Nanobody variants against a fungal peptidylprolyl isomerase

The nanobody covers a largely hydrophobic surface on a peptidylprolyl isomerase from Ascomycota. Aromatic side chains from the target's strands and helices make up much of this site, and the surrounding loops add both nonpolar and polar groups. All structures and binding effects described here are computed predictions, not measurements.

Target sequence: MGVTKQLISPGNGTDKPKQGDTITMEYTGTLYDANAPDNKGKQFDSSVGRGDFQTKIGVGQVIRGWDEGVLSADGGMTLGEKCRLTITGDYAYGSRGFPGLIPPNATLVFDVQLKGINSKMM

Starting nanobody: QGQLVESGGGLVQPGGSLRLSCADAGDKFKHNVLAWYRQAPGKERELVARIYYYGSTYYADFVKGRFTISRDNAKSTLYLQMNSLKPEDTAMYYCARGQLLSVNKMYWGQGTRVTVSA

Modelled complex:
């Protein structure tokens, strides 16, 4: 499986996003590091301090690990849920990576919180 | 969604300097990773420099300390200071912006031409 989900804090248990919904997310992305606490190595991106990130989900507008991690992993996220997504390179930026920031084939770790589904906010 | 407009290109002798500017009319500038790319005749577009949300930078190897990327979020303007220019730097230079997570979404300016020749 290209994405593994670890629950940090439960959501409301009832409101799940569907393919095509617009979600509002807070996230912090780090490179995977087997020797780091929680496998969280160097940070490459975060929405903290920039405002929450909005995207359609399940339609390829974001990396595949987000589409599957939000919608499917462990039954999908619910509103308010915080989780850790560990995403292999083929479900992220692949062999290209993002030069200078994300190495080729890098596994990534995202701590995320689902703060909104369409107009419904936590 | 704002339009990216580059300026500052021109004809310059080897060893000279130019300062490129890229203005963004929209409100998304400060929320984006910004970059300069270039495309020489007959070649593929290539990354020159990138600047992240909080000012950390990345430079292609061929830059070798000659160029400096910077951003002024208050003025919604991206800069590239180019020093010690070489004929190999002759290209169309493009401003670009995007977010890391938003795959296949990159917004480009029209480009500004830089010509380095005696």
């Amino acid at each position: 499986m290209g994405v593994t989900k670890q629950l940090i804090s439960p959501g409301n248990g009832t409101d799940k996003p569907k393919q095509g919904d617009t979600i509002t997310m807070e996230y912090t992305g780090t490179l995977y590091d087997a020797n780091a606490p929680d496998n969280k190595g160097k940070q490459f991106d975060s929405s903290v301090g920039r405002g929450d990130f909005q995207t359609k989900i399940g339609v390829g507008q974001v990396i595949r690990g987000w589409d599957e991690g939000v919608l499917s992993a462990d039954g999908g996220m619910t509103l308010g849920e915080k989780c850790r997504l560990t995403i292999t390179g083929d479900y992220a930026y692949g062999s290209r990576g993002f030069p200078g920031l994300i190495p080729p084939n890098a596994t990534l770790v995202f701590d995320v919180q689902l703060k909104g589904i369409n107009s419904k906010m936590m | 969604q704002g339009q990216l407009v580059e300026s500052g290109g021109g004809l310059v002798q080897p060893g000279g300097s130019l300062r490129l500017s890229c203005a963004d009319a929209g409100d998304k500038f400060k929320h984006n990773v910004l970059a300069w790319y270039r495309q020489a005749p007959g070649k593929e577009r290539e990354l020159v420099a990138r600047i992240y949300y909080y000012g950390s930078t990345y430079y292609a190897d061929f830059v070798k300390g000659r160029f400096t990327i910077s951003r002024d979020n208050a003025k919604s303007t991206l800069y590239l200071q180019m020093n010690s220019l070489k004929p190999e730097d002759t290209a169309m230079y493009y401003c670009a912006r995007g977010q890391l997570l938003s795959v296949n979404k990159m917004y480009w300016g029209q480009g500004t031409r830089v010509t380095v020749s005696a």

Numbering is sequential along each chain and follows no antibody scheme. Every change is in the binder, and each mutant is made from and compared with the running best, initially the starting nanobody.

1. The change p.Gln99Tyr replaces a CDR3 glutamine that lies against target Phe53. The modelled interaction is about the same, so glutamine stays. Tyrosine meets the same phenylalanine and finds no new partner.

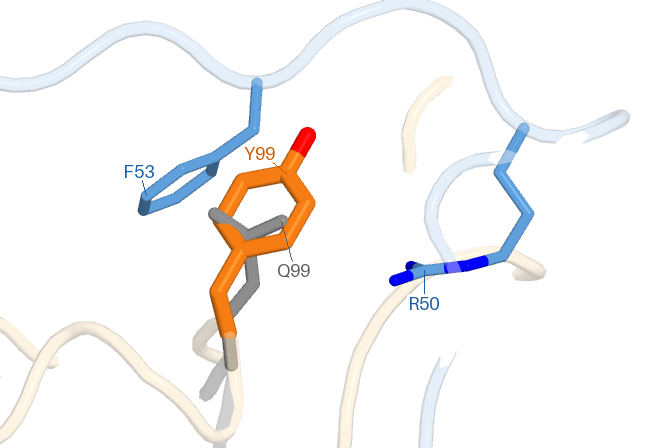
Position 99 in p.Gln99Tyr, with the old side chain gray, the new one orange, and target Arg50 and Phe53 blue. Only one of the repeated predictions is pictured each time, with dashes for its possible hydrogen bonds; the description keeps to bonds found in a majority of the models.

2. In CDR2, p.Tyr54Trp removes a hydrogen bond to the backbone of target Val48. Predicted binding hardly moves, and the change is set aside. Tryptophan rests on target Leu101, perhaps trading a polar contact for a comparable nonpolar one.

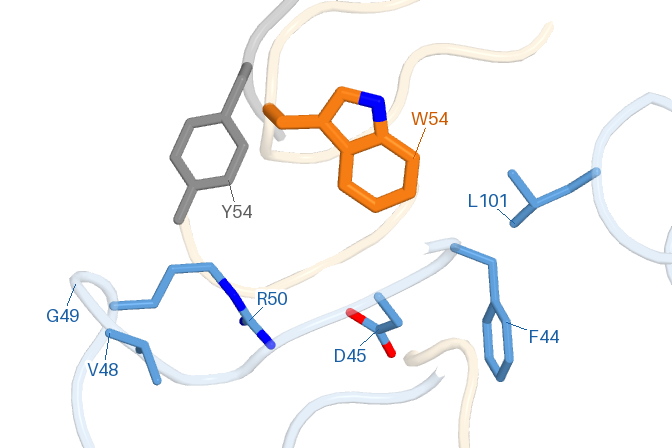
The change p.Tyr54Trp near target Phe44, Val48 and Leu101.

3. With p.Gln99His, the glutamine beside target Phe53 becomes histidine. The modelled interaction gets stronger, making this the running best. Histidine keeps the Phe53 contact while touching and hydrogen bonding to target Tyr27. Since tyrosine brought no gain, a well-placed ring nitrogen probably matters more than aromaticity alone.

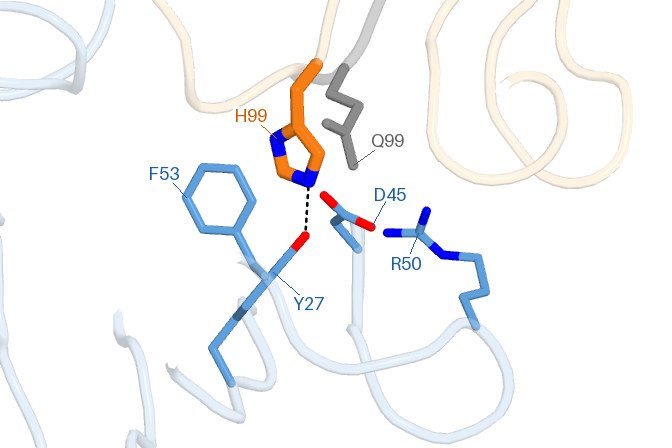
The change p.Gln99His beside target Tyr27 and Phe53.

4. The change p.Ser102Glu lengthens a CDR3 residue that only grazes target Phe53 and Gln61. A stronger modelled interaction results, and glutamate is carried forward. It lies against both residues and hydrogen bonds to target Thr55 and Gln61, apparently reaching partners too distant for serine. Binder Lys105 also comes to rest on that glutamine.

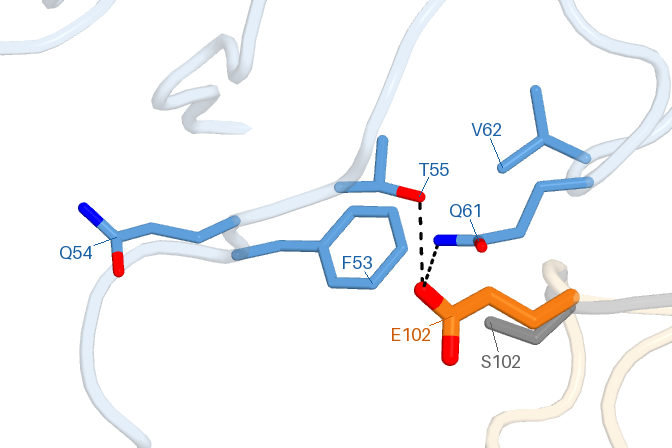
The change p.Ser102Glu with target Phe53, Thr55 and Gln61.

5. In p.Lys105Ser, the CDR3 lysine touching target Gln61 is shortened. The modelled interaction weakens, so lysine stays. Serine makes no lasting contact, and binder Glu102 loses both hydrogen bonds, suggesting that lysine helps organize this polar edge.

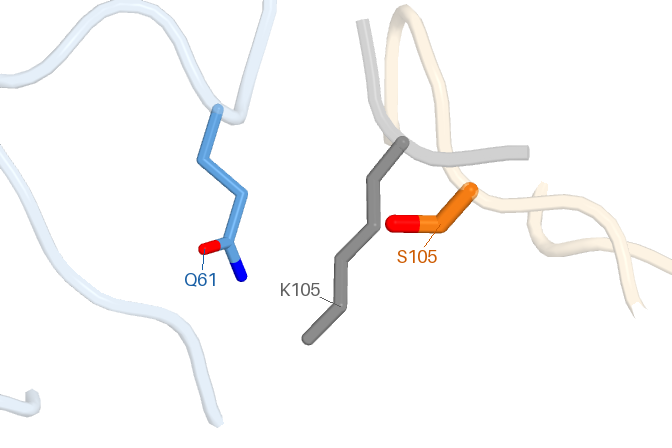
The change p.Lys105Ser near target Gln61.

6. The mutant p.Tyr52Glu/p.Tyr53Arg/p.Tyr54Phe/p.Val103Leu alters three CDR2 tyrosines, whose target partners include Asp45, Ser46, Arg50, Phe98 and Leu101, and a CDR3 valine touching target Gln61, Ile63 and Tyr93. Its modelled interaction is weaker, and it is dropped. Glu52 scarcely reaches target Leu101, while Arg53 puts positive charge near target Arg50. Lost packing and repulsion are plausible causes, though neither is isolated.

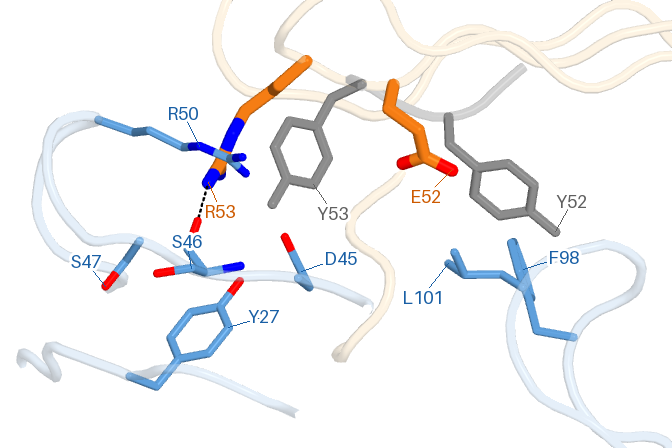
The changes p.Tyr52Glu/p.Tyr53Arg with target Asp45, Arg50, Phe98 and Leu101.

7. In p.Arg50Ser/p.Leu100His/p.Leu101Arg/p.Val103Leu, the same valine changes along with binder Arg50, which touches target Phe98, and two CDR3 leucines. Binder Leu100 contacts target Phe44, Asp45, Phe98 and Leu101; binder Leu101 sits among target Tyr27, Phe53, Ile63, Trp66 and Phe110. The modelled interaction gets far weaker, and the mutant is discarded. No reliable binding arrangement emerges. Charge in a hydrophobic pocket is a likely cause, but any of the four changes could contribute.

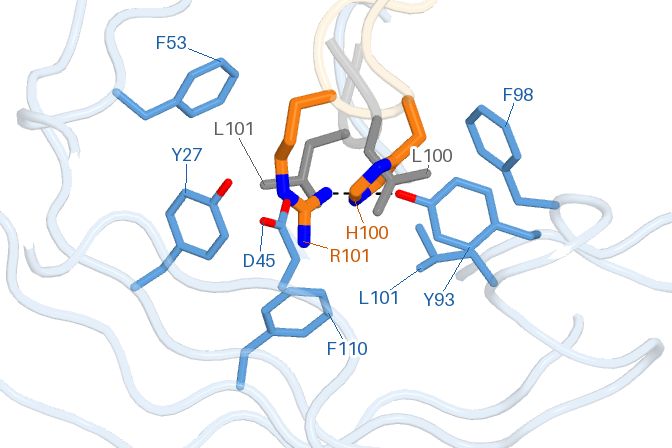
The changes p.Leu100His/p.Leu101Arg with target Tyr27, Phe53, Phe98 and Phe110.

8. The change p.Tyr52Phe removes the hydroxyl from a residue that touches target Phe98 and Leu101 and hydrogen bonds to the backbone of target Pro99. The modelled interaction holds level, and tyrosine stays. Phenylalanine keeps the packing and adds target Gly100, while binder Arg50 takes over the hydrogen bond, so the hydroxyl appears dispensable.

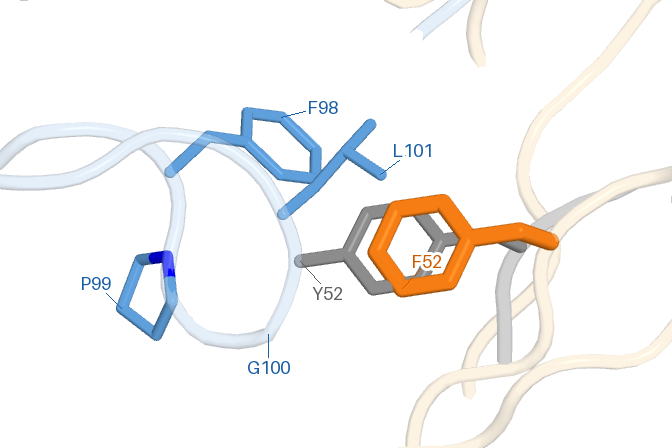
The change p.Tyr52Phe beside target Phe98, Pro99, Gly100 and Leu101.

9. With p.Leu101Tyr, an aromatic ring replaces the leucine in the pocket around target Trp66. The modelled interaction weakens sharply, and leucine is retained. The nanobody can no longer be placed with confidence. Although the pocket is aromatic, tyrosine may be too long, rigid or polar for it.

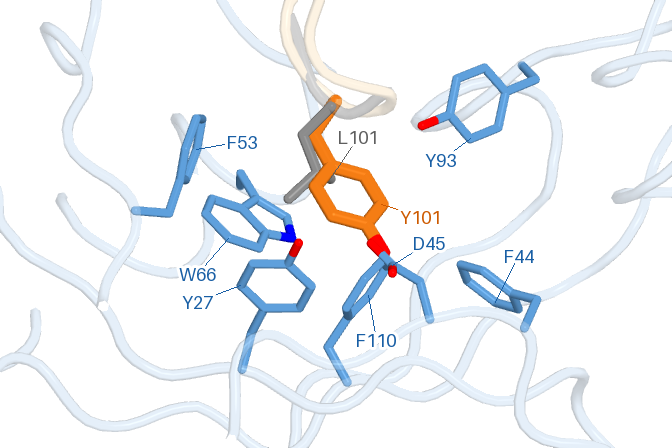
The change p.Leu101Tyr with target Tyr27, Phe53, Trp66 and Phe110.

10. In CDR1, p.His31Ser replaces a histidine that touches target Arg50 and hydrogen bonds to its backbone. Predicted binding is essentially unchanged, and the running best stands. Serine has no steady partner, which suggests that these contacts contribute little.

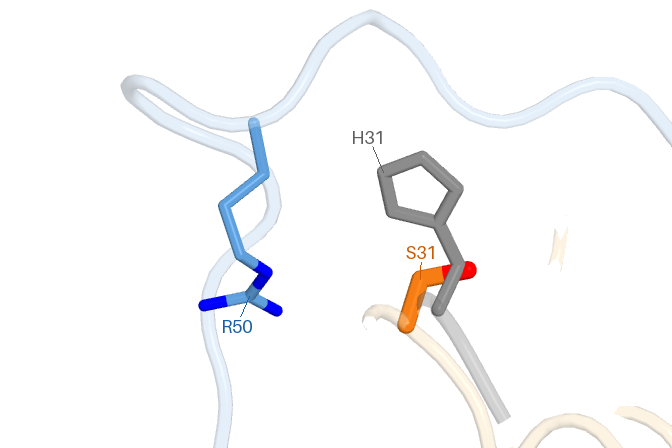
The change p.His31Ser near target Arg50.

11. The change p.Leu101Asp puts an acid in place of the leucine touching target Phe53, Ile63 and Trp66. A far weaker modelled interaction rules it out. No dependable complex is predicted, probably because a carboxylate must shed water to enter a pocket that offers no compensating charge.

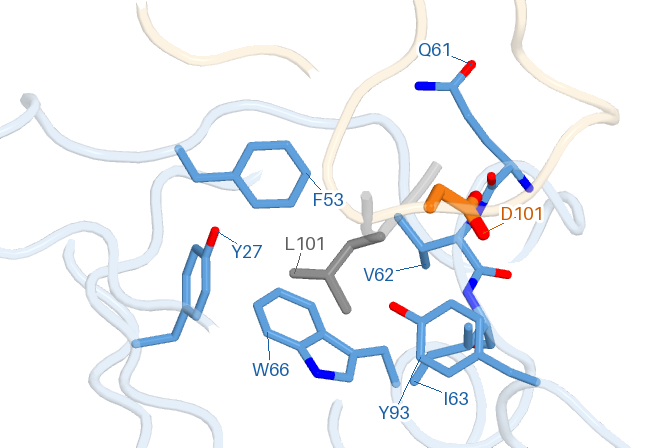
The change p.Leu101Asp, overlaid on the earlier pose, with target Phe53, Ile63 and Trp66.

12. The mutant p.Tyr52Phe/p.Tyr53Gln/p.His99Val/p.Leu101Lys alters residues that meet target Phe98, Asp45, Tyr27 and Trp66, respectively. The modelled interaction becomes much weaker, and nothing is kept. The binding geometry is uncertain. Lysine in the pocket and loss of the histidine's hydrogen bond are both plausible causes, but their effects cannot be separated.

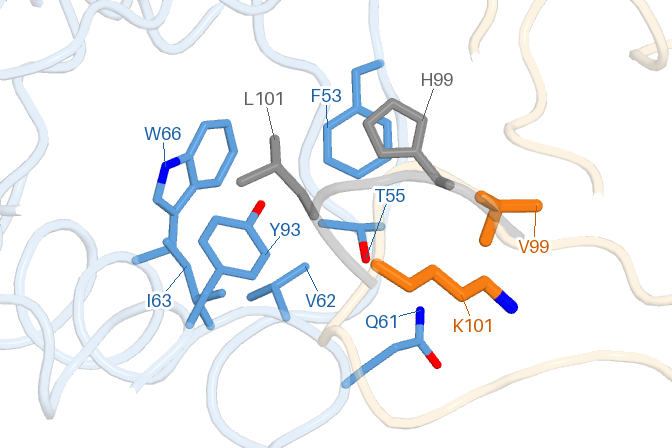
The changes p.His99Val/p.Leu101Lys, overlaid on the earlier pose, with target Phe53, Ile63 and Trp66.

13. In p.Tyr53Thr, a small residue replaces the tyrosine that lies against target Asp45 and Arg50 and hydrogen bonds to the aspartate. The modelled interaction strengthens, giving a new running best. Threonine preserves the bond, binder Tyr54 reaches target Phe44, and the backbone of binder Lys30 bonds to target Arg50. Less bulk may let neighboring residues settle closer.

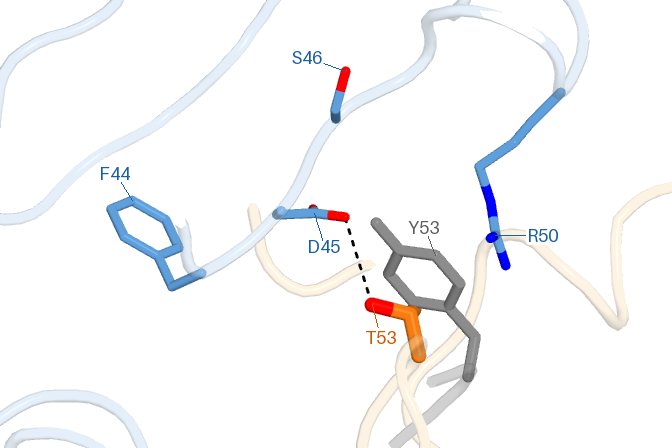
The change p.Tyr53Thr with target Phe44, Asp45 and Arg50.

14. The mutant p.Arg50Leu/p.Tyr52Val/p.Leu101Gln/p.Lys105Gln changes two residues touching target Phe98, the pocket leucine, and the lysine beside target Gln61. Its modelled interaction is far weaker, so the running best remains. No trustworthy placement is found. A polar amide would plausibly suit the pocket poorly, although the other changes may share responsibility.

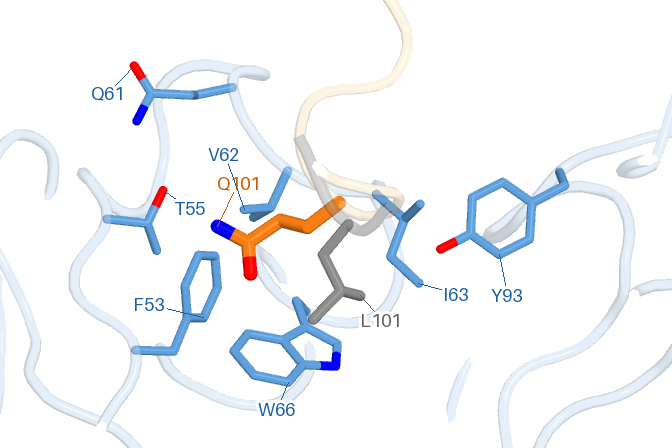
The change p.Leu101Gln, overlaid on the earlier pose, with target Phe53, Ile63 and Trp66.

15. The change p.Leu101Val shortens the leucine that contacts target Ile63 and the pocket's aromatic rings. The modelled interaction gets weaker, and leucine stays. Valine still occupies the pocket and keeps a backbone hydrogen bond to Ile63, but no longer packs against that residue. Binder Leu100 loses target Phe44 and binder Glu102 loses its hydrogen bonds, suggesting that a shorter anchor shifts the loop.

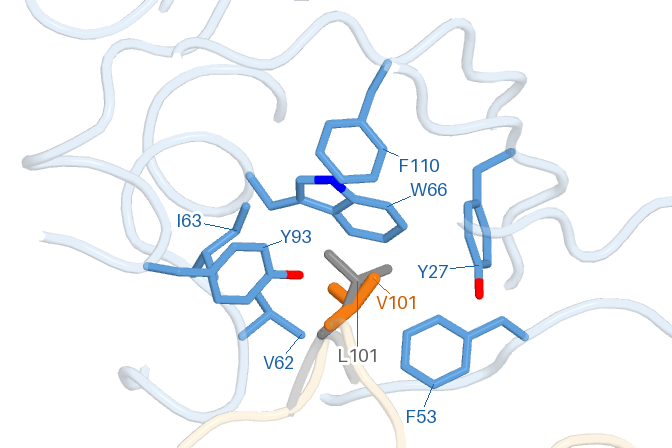
The change p.Leu101Val among target Tyr27, Phe53, Ile63 and Trp66.

16. With p.Val103Trp, a large ring replaces the valine that touches target Tyr93 and shares a backbone hydrogen bond with target Gln61. Little happens to the modelled interaction, and valine is retained. Tryptophan contacts target Phe98 instead, possibly offsetting what it gives up.

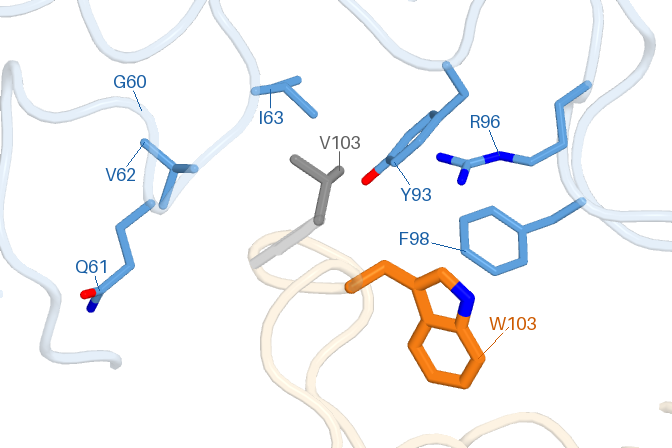
The change p.Val103Trp with target Gln61, Tyr93 and Phe98.

17. The mutant p.His31Ser/p.Tyr52Phe/p.Tyr54Ile/p.Val103Leu alters residues whose target contacts include, respectively, Arg50, Phe98, the stretch from Gln43 to Ser46, and Tyr93. The modelled interaction grows stronger, and all four changes are carried forward. Phe52 meets target Phe98, Gly100 and Leu101, Ile54 meets target Phe44 and Leu101, and Leu103 meets target Val62 and Ile63. Ser31 only brushes target Arg50. Better nonpolar packing may explain the gain, but no single change can be credited.

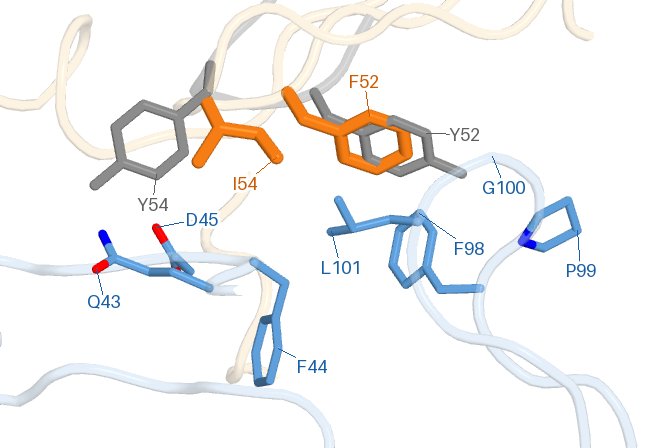
The changes p.Tyr52Phe/p.Tyr54Ile with target Phe44, Phe98 and Leu101.

18. The change p.His99Leu replaces the histidine that touches target Phe53 and hydrogen bonds to target Tyr27. The modelled interaction weakens greatly, so histidine stays. Leucine keeps only the Phe53 contact, and binder Leu101 loses its backbone bond to target Ile63. Histidine may therefore help seat the loop as well as supplying its own bond.

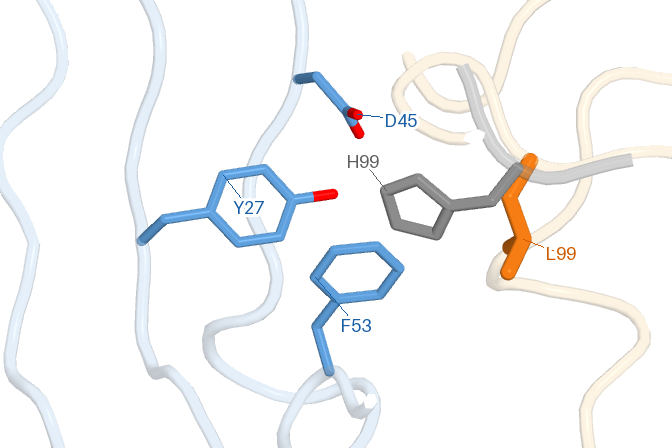
The change p.His99Leu beside target Tyr27, Asp45 and Phe53.

19. In p.Phe52Val, the ring spanning target Phe98, Gly100 and Leu101 is removed. The result is a weaker modelled interaction, and phenylalanine is kept. Valine reaches only target Leu101 and is probably too small to cover this loop.

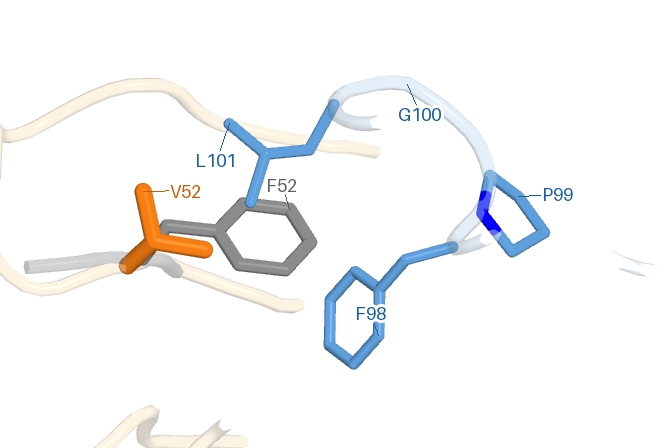
The change p.Phe52Val with target Phe98, Gly100 and Leu101.

The best design overall is mutant 17, which differs from the start by p.His31Ser/p.Tyr52Phe/p.Tyr53Thr/p.Tyr54Ile/p.Gln99His/p.Ser102Glu/p.Val103Leu. Its modelled interaction is far stronger than that of the starting nanobody, and its interface is predicted with confidence.

Final nanobody: QGQLVESGGGLVQPGGSLRLSCADAGDKFKSNVLAWYRQAPGKERELVARIFTIGSTYYADFVKGRFTISRDNAKSTLYLQMNSLKPEDTAMYYCARGHLLELNKMYWGQGTRVTVSA

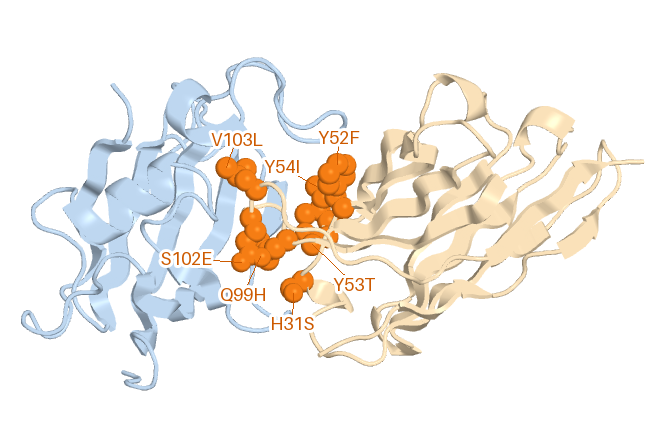
The final complex, with the target pale blue, the binder pale orange, and side chains that differ from the start as orange spheres.

Against this target, the predictions favor a CDR3 that places a medium-sized aliphatic side chain, binder Leu101, in the pocket formed by target Tyr27, Phe53, Ile63, Trp66 and Phe110. Binder Leu100 covers the adjoining surface, although it is never changed alone. Beside this anchor, the favored residues are polar ones that reach specific partners: His99 for target Tyr27, and Glu102 for target Thr55 and Gln61, apparently supported by binder Lys105.

In CDR2, the predictions favor an aromatic ring at position 52 and a small hydrogen-bonding residue at 53. Aliphatic residues at binder positions 54 and 103 belong to a favorable combination, though both sites also tolerate tryptophan, and position 31 seems to matter little. The changes to avoid are charge, polarity, extra bulk or a shorter side chain at 101, a purely nonpolar residue at 99, and small replacements at 52 or 105.